A protein surface built from loops and helices, with tyrosines and prolines scattered among polar and charged groups, poses a double problem: a binder must cover the nonpolar patches while replacing the hydrogen bonds that buried polar atoms once made with water. Here that surface belongs to a methylated-DNA-[protein]-cysteine S-methyltransferase DNA binding domain-containing protein from Mycosphaerellales, and the binder is an antibody Fv.

Target sequence: MPRSEEAAMWYSAVYKAVQEVPYGRVTSYGHIARLLGYPERPRQVGICLKHLPEYADQPDARFNSTTVPWQRIINSKGIISHRGVGGAAKQEAALIQEGVEVTRGSLGERIIDFTVYGWFPPRLPSDREQEEMRAG

Starting Fv: VH: EVQLVQSGGGLVKPGGSLRLSCAASGIIYDFDLMSWVRQAPGKGLEWVSVILDSRHINYADSVKGRFTISRDNSKNTLYLQMNSLRAEDTAVYYCARVGGASIPTLGFKYWGQGTLVTVSS VL: DIQMTQSPSSLSASVGDRVTITCRASQSIIPNVNWYQQKPGKAPKLLIYAASQLQSGVPSRFSGSGSETEFTLTISSLHPDDFATYYCQQVGPNLRFTFGQGTKVEIK

The two are predicted to dock like this:
Amino acid sequence: MPRSEEAAMWYSAVYKAVQEVPYGRVTSYGHIARLLGYPERPRQVGICLKHLPEYADQPDARFNSTTVPWQRIINSKGIISHRGVGGAAKQEAALIQEGVEVTRGSLGERIIDFTVYGWFPPRLPSDREQEEMRAG
Amino acid sequence: EVQLVQSGGGLVKPGGSLRLSCAASGIIYDFDLMSWVRQAPGKGLEWVSVILDSRHINYADSVKGRFTISRDNSKNTLYLQMNSLRAEDTAVYYCARVGGASIPTLGFKYWGQGTLVTVSS
Amino acid sequence: DIQMTQSPSSLSASVGDRVTITCRASQSIIPNVNWYQQKPGKAPKLLIYAASQLQSGVPSRFSGSGSETEFTLTISSLHPDDFATYYCQQVGPNLRFTFGQGTKVEIK
Repeated sequence: MPRSEEAAMWYSAVYKAVQEVPYGRVTSYGHIARLLGYPERPRQVGICLKHLPEYADQPDARFNSTTVPWQRIINSKGIISHRGVGGAAKQEAALIQEGVEVTRGSLGERIIDFTVYGWFPPRLPSDREQEEMRAG
Repeated sequence: EVQLVQSGGGLVKPGGSLRLSCAASGIIYDFDLMSWVRQAPGKGLEWVSVILDSRHINYADSVKGRFTISRDNSKNTLYLQMNSLRAEDTAVYYCARVGGASIPTLGFKYWGQGTLVTVSS
Repeated sequence: DIQMTQSPSSLSASVGDRVTITCRASQSIIPNVNWYQQKPGKAPKLLIYAASQLQSGVPSRFSGSGSETEFTLTISSLHPDDFATYYCQQVGPNLRFTFGQGTKVEIK
């Protein structure tokens, strides 16, 4: 498979996986990578989210900032990355609108309590659904 | 395929109570948003209530304090307990569910058949 | 709460006409705007989600657009099956939903 087709498949897989993260919950870049079978690729998940088109620029795109809940992905320490889509302030505002509490650490970092808001299933709901259909 | 089957409507006097049920078939996830939407005779759609889980419940101001939404995931059933009913609560009540995994769209893809609640002396 | 005002309240159109229905929010909103079709005695049917995304199984003559305060549903060429009432719906903070008052599309 050509490298450009492989990259497009990765982008699509990441966006579809992120779409499965529930409202009012957060998960990590590394967990998304693990769910996709590539636990070594948390950075490549972050790159996909950085390149997510804005709704205003591509309102008809299947994957844009309205159709993919990019705000629900944070780092493994429960901290909003400053490199998130739309910057850390925009990500914080989007999560607050979902009822997710964001606090400040001593260095001003934006922290979310994974014990309350974390979502870390062993499989994507869509993968579990497919497996259950085959098992009959 | 998800189907939503409603029950529990009827005629009740002002100040009375009713409990609506909405039984879902098919694959339902505990993180799927479910909602009640009502429509008074000849009028438009009015959102009533929504539930995801115990931390994510909300109500329209017109019903807050009188109506209670709940769900029993072991039975795939959504409930609306309606107390202190008023004539203005007369409507067809629909249960509704988002389509698939939780997403920013929050569009209601699946709807029940509707059940009529009439509040009249 | 965020109010959604639809215009027009009703319209008359012929088969083949282009129809545009507008929904205006009382303040700027995230484009989590959905559009529904409802026929008498039936539950609503989702047509458009996330302002612009066509729901599976909905004909491509339906489209949605908009941002901030103004959102539109367009039927590019009206079919007999499209005579119905249409509702916009927004999703506000903390899952507070608001419907527009509806637009009835009638045969001319």

All structures and binding outcomes here are predictions, untested by experiment. The prefixes H: and L: mark the antibody's heavy and light chains, each numbered sequentially, and unprefixed residues belong to the target. Each mutant is made from, and compared with, the baseline, meaning the best design so far.

The first mutant combines H:p.Tyr29Asn, H:p.Ala101His, L:p.Pro31Ile and L:p.Ser52Val, and is predicted to bind much more weakly. In the baseline, H:Tyr29 hydrogen-bonds to Glu129 and the Pro125 backbone, L:Pro31 rests against Tyr55 and Thr66, and L:Ser52 bonds to the Pro59 backbone. Valine lacks serine's hydroxyl, but the mutant cannot be placed reliably on the target, so the cause remains open.

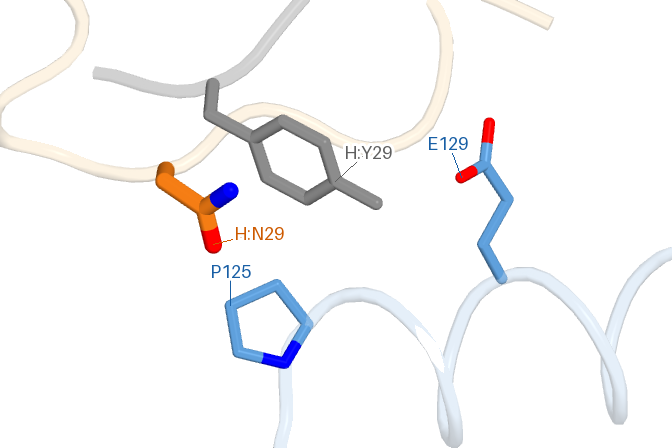
H:p.Tyr29Asn beside Pro125 and Glu129, with the old side chain gray, the new one orange and target residues blue. Throughout, dashed lines are the polar contacts of just the one model drawn; only those that persist from model to model count as bonds in the text.

Combining H:p.Tyr29Trp, L:p.Pro31Gln, L:p.Gln53His and L:p.Leu95Phe gives a large predicted loss. L:Gln53 originally bonds to the Ala61 backbone, and L:Leu95 lies against Tyr23. Bulkier rings may fit poorly, although no dependable model of the complex emerges to show it.

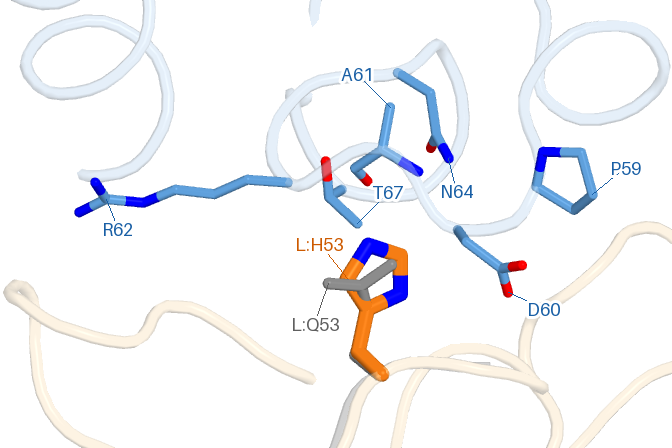
L:p.Gln53His near Pro59, Ala61 and Thr67, with the mutant superposed on the earlier pose.

The mutant carrying H:p.Val98Thr, H:p.Leu106Pro, L:p.Ser52Asn and L:p.Leu95Ile is predicted to bind more tightly. In CDR-L3, L:Ile95 keeps leucine's contact with Tyr23, adds Glu98 and Gly99, and forms a main-chain hydrogen bond with Gln97. H:Pro106 and L:Asn52 preserve the contacts with Tyr23 and Pro59, respectively, while H:Thr98 has no steady partner. Elsewhere, H:Leu33 gains Tyr23, H:His56 gains Tyr117 and the H:Pro104 backbone bonds to Arg72, as CDR-H1 gives up packing against Pro125 and Glu129. Proline and β-branched isoleucine restrict the backbone and may settle the loops into a better fit, but their contributions cannot be separated. All four substitutions enter the baseline.

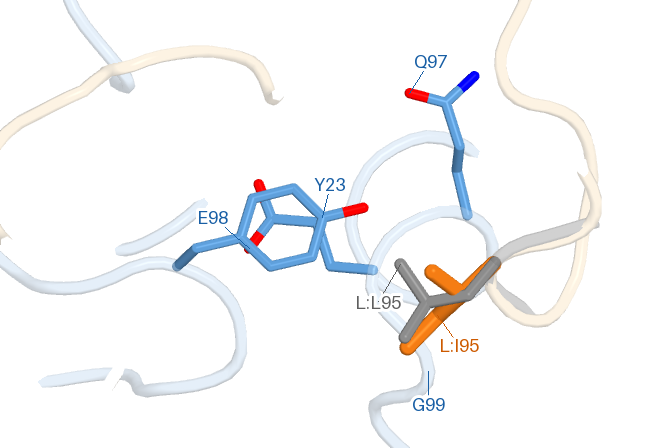
L:p.Leu95Ile among Tyr23, Gln97, Glu98 and Gly99, with the old binder superposed on the new pose.

With H:p.Ile103Leu, H:p.Pro104Lys, L:p.Ile30Leu and L:p.Asn52His, the Fv is expected to be a much weaker binder. H:Lys104 adds a hydrogen bond to Gln71, and L:His52 trades the Pro59 bond for one to Thr66 while settling against Tyr55. Meanwhile Tyr55 loses its contacts with L:Pro31, L:Gly66 and L:Ser67. The histidine may disturb this cluster, which would illustrate how new contacts can cost more than they return.

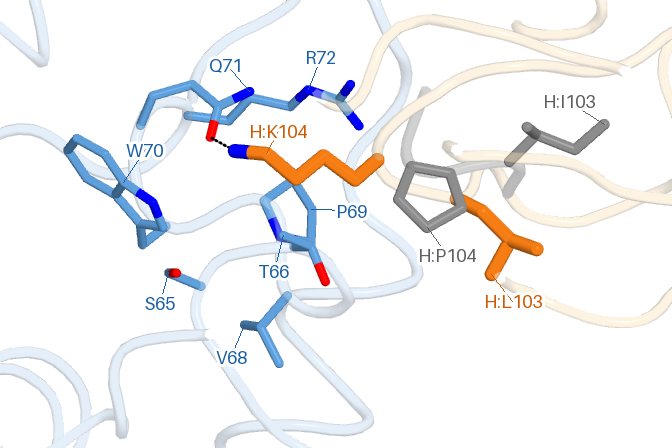
H:p.Pro104Lys and H:p.Ile103Leu beside Thr66, Pro69, Gln71 and Arg72.

The pair H:p.Pro104Thr and L:p.Pro31Ala produces a predicted loss. Both new residues retain the prolines' contacts, and small gains appear elsewhere, yet the CDR-L3 backbone loses hydrogen bonds to Ile96 and Gln97. One reading is that a proline, perhaps L:Pro31, helps position the binder in ways its direct contacts do not reveal.

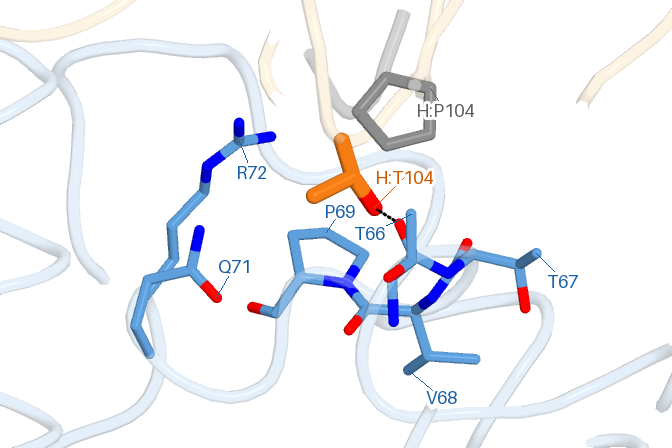
H:p.Pro104Thr beside Thr67, Pro69 and Arg72.

Next, H:p.Asp53Leu, L:p.Ile30Gly, L:p.Ala50Ile and L:p.Ile95Leu together bring a large predicted loss. Leucine cannot reproduce the salt bridge from H:Asp53 to Arg25, and the reversion removes the isoleucine that lies against Tyr23, Glu98 and Gly99. Either could matter, but the mutant's placement is too uncertain to assign blame.

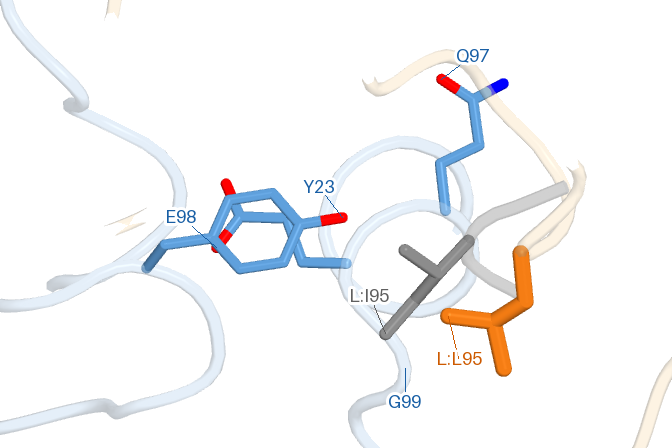
L:p.Ile95Leu with Tyr23, Gln97, Glu98 and Gly99.

A mutant bearing H:p.Phe31Asp and L:p.Asn94Gly is predicted to bind far more weakly. H:Phe31 in CDR-H1 spans Pro22, Arg25 and Trp119, whereas aspartate reaches only Pro22. L:Gly94 loses the main-chain bond that asparagine makes with Ile96. A carboxylate is probably costly to bury against proline, and glycine may loosen CDR-L3, since even a backbone bond depends on the conformation a residue prefers.

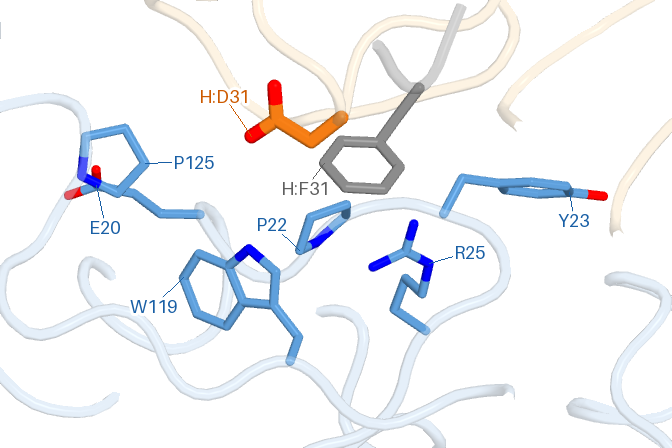
H:p.Phe31Asp near Pro22, Arg25 and Trp119.

Introducing H:p.His56Arg and L:p.Gln53Arg yields a predicted gain. In CDR-H2, H:Arg56 retains histidine's packing against Gly99 and Tyr117 and adds hydrogen bonds to the backbones of Gly24 and Glu98. In CDR-L2, L:Arg53 keeps the Thr67 contact and bonds to the backbones of Pro59 and Ala61. Arginine's length and multiple donors suit exposed carbonyl oxygens, apparently enough to offset placing H:Arg56 near the positive Arg25. Both substitutions are carried forward and share the credit.

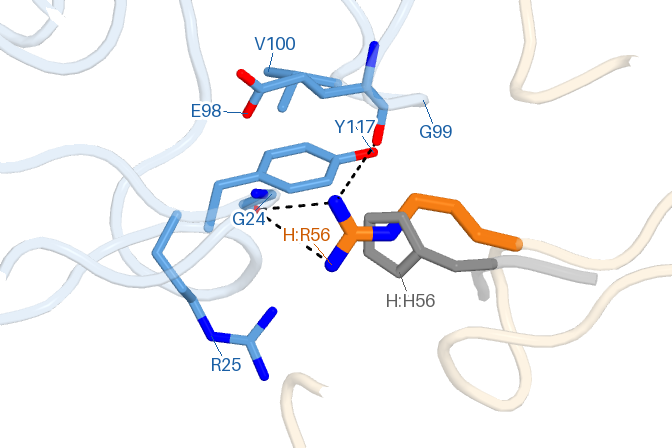
H:p.His56Arg among Gly24, Arg25, Glu98, Gly99 and Tyr117.

The combination of H:p.Arg55Phe, H:p.Ala101Trp, H:p.Pro104Leu and L:p.Arg53Leu is expected to be a far weaker binder. H:Phe55 adds Tyr117 to the existing Val116 contact, and H:Trp101 reaches Glu20, Pro125 and Ser126. However, L:Leu53 cannot bond to Pro59 or Ala61 through its side chain, and H:Leu52 leaves Tyr23. The extra nonpolar surface seems a poor exchange for these interactions.

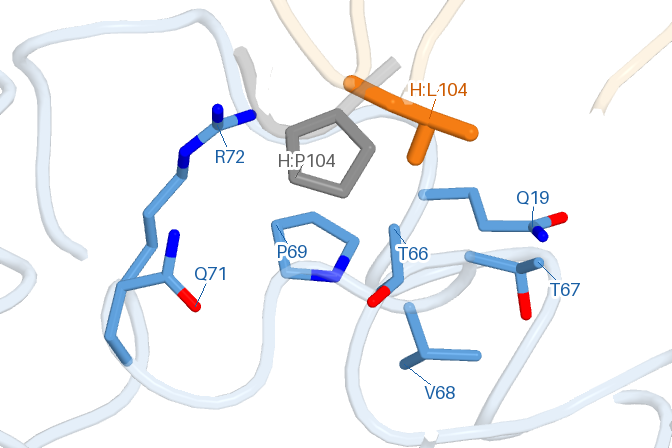
H:p.Pro104Leu beside Thr66, Thr67, Pro69 and Arg72.

Pairing H:p.Arg56Phe with L:p.Ala50His leads to a large predicted loss. Phenylalanine has no side-chain donors for Gly24 and Glu98, and histidine adds bulk where L:Ala50 only grazes Thr66. Both are plausible causes, but there is no trustworthy bound structure to distinguish them.

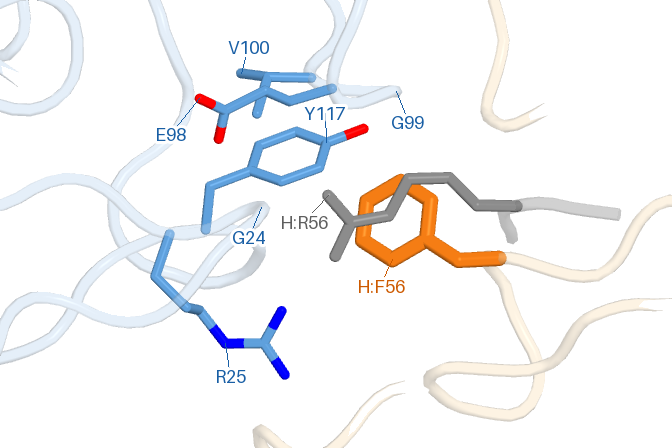
H:p.Arg56Phe near Gly24, Glu98 and Tyr117.

With L:p.Arg53Lys and L:p.Asn94Leu, the antibody is predicted to bind more weakly. L:Leu94 preserves the main-chain bond to Ile96. L:Lys53 still touches Thr67 but bonds to Thr66 in place of Pro59 and Ala61. Because the charge is unchanged, the result suggests that the geometry of arginine's guanidinium group matters, although the leucine may also contribute.

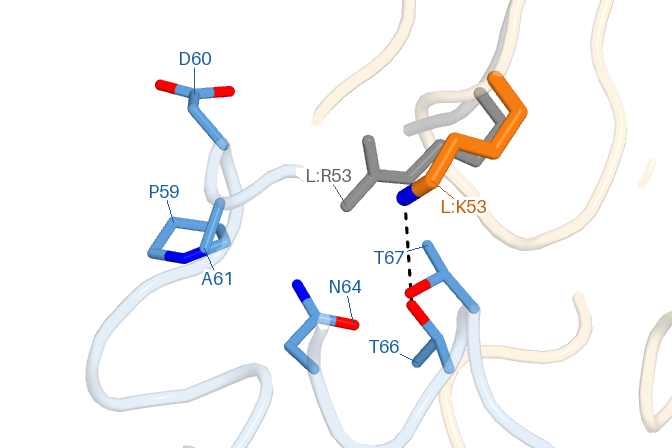
L:p.Arg53Lys with Pro59, Ala61, Thr66 and Thr67.

The substitutions H:p.Phe31Met and H:p.Pro104Gln leave predicted binding about the same. Methionine covers Pro22 as phenylalanine does, consistent with a need for nonpolar contact more than aromaticity. H:Gln104 only brushes the surface where proline meets Thr66 and Thr67, and L:Val91 loses its backbone bond to Gln97. The contacts do not explain why this costs so little. The baseline is retained.

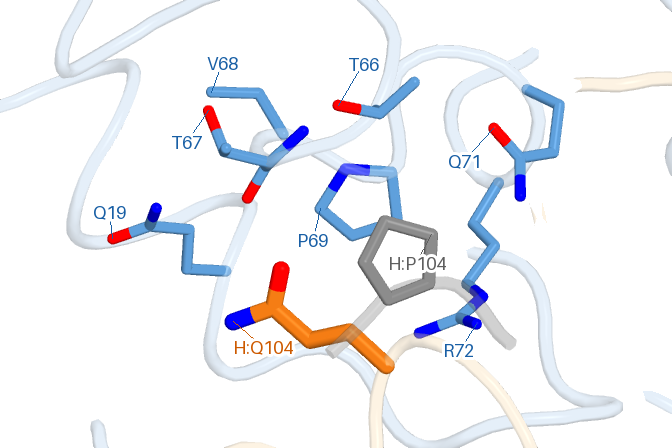
H:p.Pro104Gln beside Thr66, Thr67, Pro69 and Arg72.

Together, H:p.Ser102Ala and L:p.Pro31Leu cause a large predicted loss. Heavy-chain position 102 is marginal to the interface before and after, and L:Leu31 still meets Tyr55 and Thr66. The losses lie elsewhere: H:Leu52 parts from Tyr23, H:Arg56 from Gly99 and L:Ile30 from Ala94. This again hints at a structural role for L:Pro31, without excluding one for the serine hydroxyl.

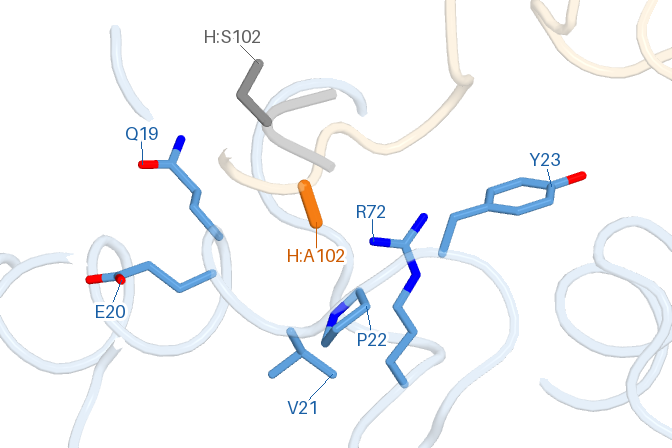
H:p.Ser102Ala near Gln19, Tyr23 and Arg72.

The mutant with H:p.Arg56Trp and L:p.Asn52Ile is expected to be a much weaker binder. It removes the side chains that bond to the backbone at Gly24, Glu98 and Pro59. Its binding mode is unresolved, but these largely nonpolar replacements probably serve the carbonyls poorly.

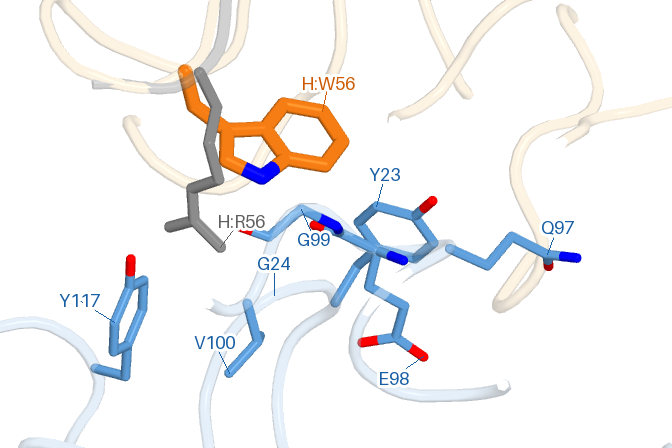
H:p.Arg56Trp near Gly24, Glu98 and Tyr117, with the mutant superposed on the earlier pose.

An Fv containing H:p.Phe31Asp, H:p.Arg56Asn, L:p.Arg53Gln and L:p.Ile95Leu is predicted to bind far more weakly. The amides can donate hydrogen bonds but lack arginine's reach, and aspartate again puts charge at the position facing Pro22. Without a credible model of the complex, these explanations remain conjecture.

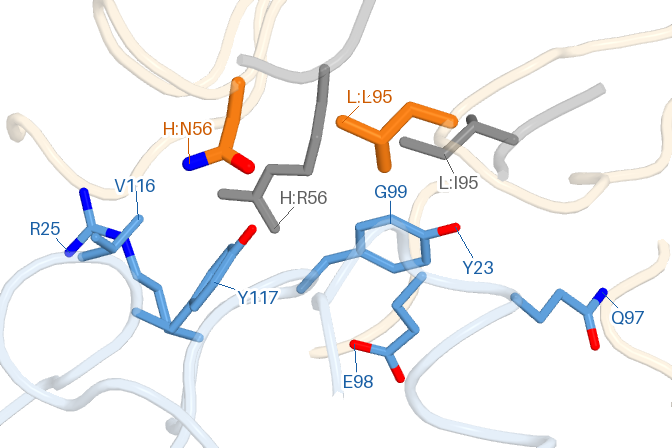
H:p.Arg56Asn and L:p.Ile95Leu with Tyr23, Arg25, Gln97, Glu98 and Tyr117.

Applying H:p.Asp30Arg and L:p.Asn32Val results in a predicted gain. Neither new residue touches the target consistently, and the hydrogen bond from L:Asn32 to Gln97 disappears, although L:Ile95 regains a contact with Tyr23 that had lapsed in the baseline. The direct contacts offer little explanation, and an effect on loop shape or overall charge is possible. Both substitutions are kept.

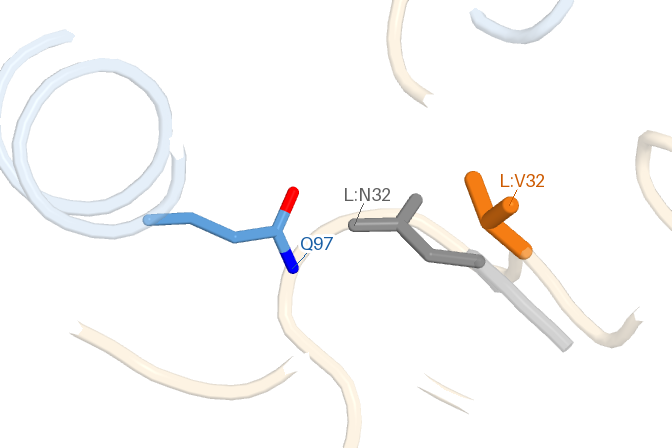
L:p.Asn32Val beside Gln97.

This mutant is the best design overall and is predicted to bind much more tightly than the starting Fv. It carries H:p.Asp30Arg, H:p.His56Arg, H:p.Val98Thr, H:p.Leu106Pro, L:p.Asn32Val, L:p.Ser52Asn, L:p.Gln53Arg and L:p.Leu95Ile.

Final Fv: VH: EVQLVQSGGGLVKPGGSLRLSCAASGIIYRFDLMSWVRQAPGKGLEWVSVILDSRRINYADSVKGRFTISRDNSKNTLYLQMNSLRAEDTAVYYCARTGGASIPTPGFKYWGQGTLVTVSS VL: DIQMTQSPSSLSASVGDRVTITCRASQSIIPVVNWYQQKPGKAPKLLIYAANRLQSGVPSRFSGSGSETEFTLTISSLHPDDFATYYCQQVGPNIRFTFGQGTKVEIK

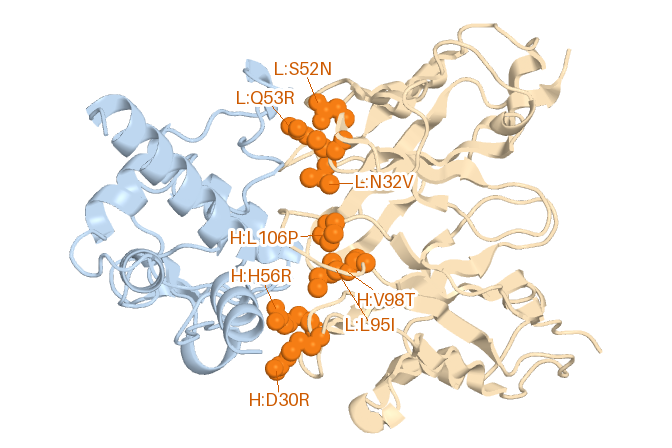
The final complex, with the target pale blue, the binder pale orange and side chains that differ from the start as orange spheres.

For this target, the predictions favor compact nonpolar packing combined with hydrogen bonds to exposed backbone. Tyr23 is surrounded by H:Leu33, H:Leu52, H:Ala101, H:Pro106 and L:Ile95, while neighboring Pro22 accepts phenylalanine or methionine at heavy-chain position 31. Tyr55 rests against L:Pro31, L:Ala51, L:Asn52 and the light-chain framework. The target's loop carbonyls are best served by the donors H:Arg56, L:Arg53 and L:Asn52, and Arg25 by the carboxylate of H:Asp53. The binder's own backbone engages Arg72 through CDR-H3, and Ile96 and Gln97 through CDR-L3.

Because the substitutions come in groups, each positional preference is an inference. Within that limit, the predictions argue against replacing L:Pro31, putting aspartate against Pro22, introducing glycine at L:Asn94, or exchanging the backbone-binding arginines for shorter or nonpolar side chains. They also disfavor added bulk that wins new contacts at the expense of those around Tyr23 and Tyr55.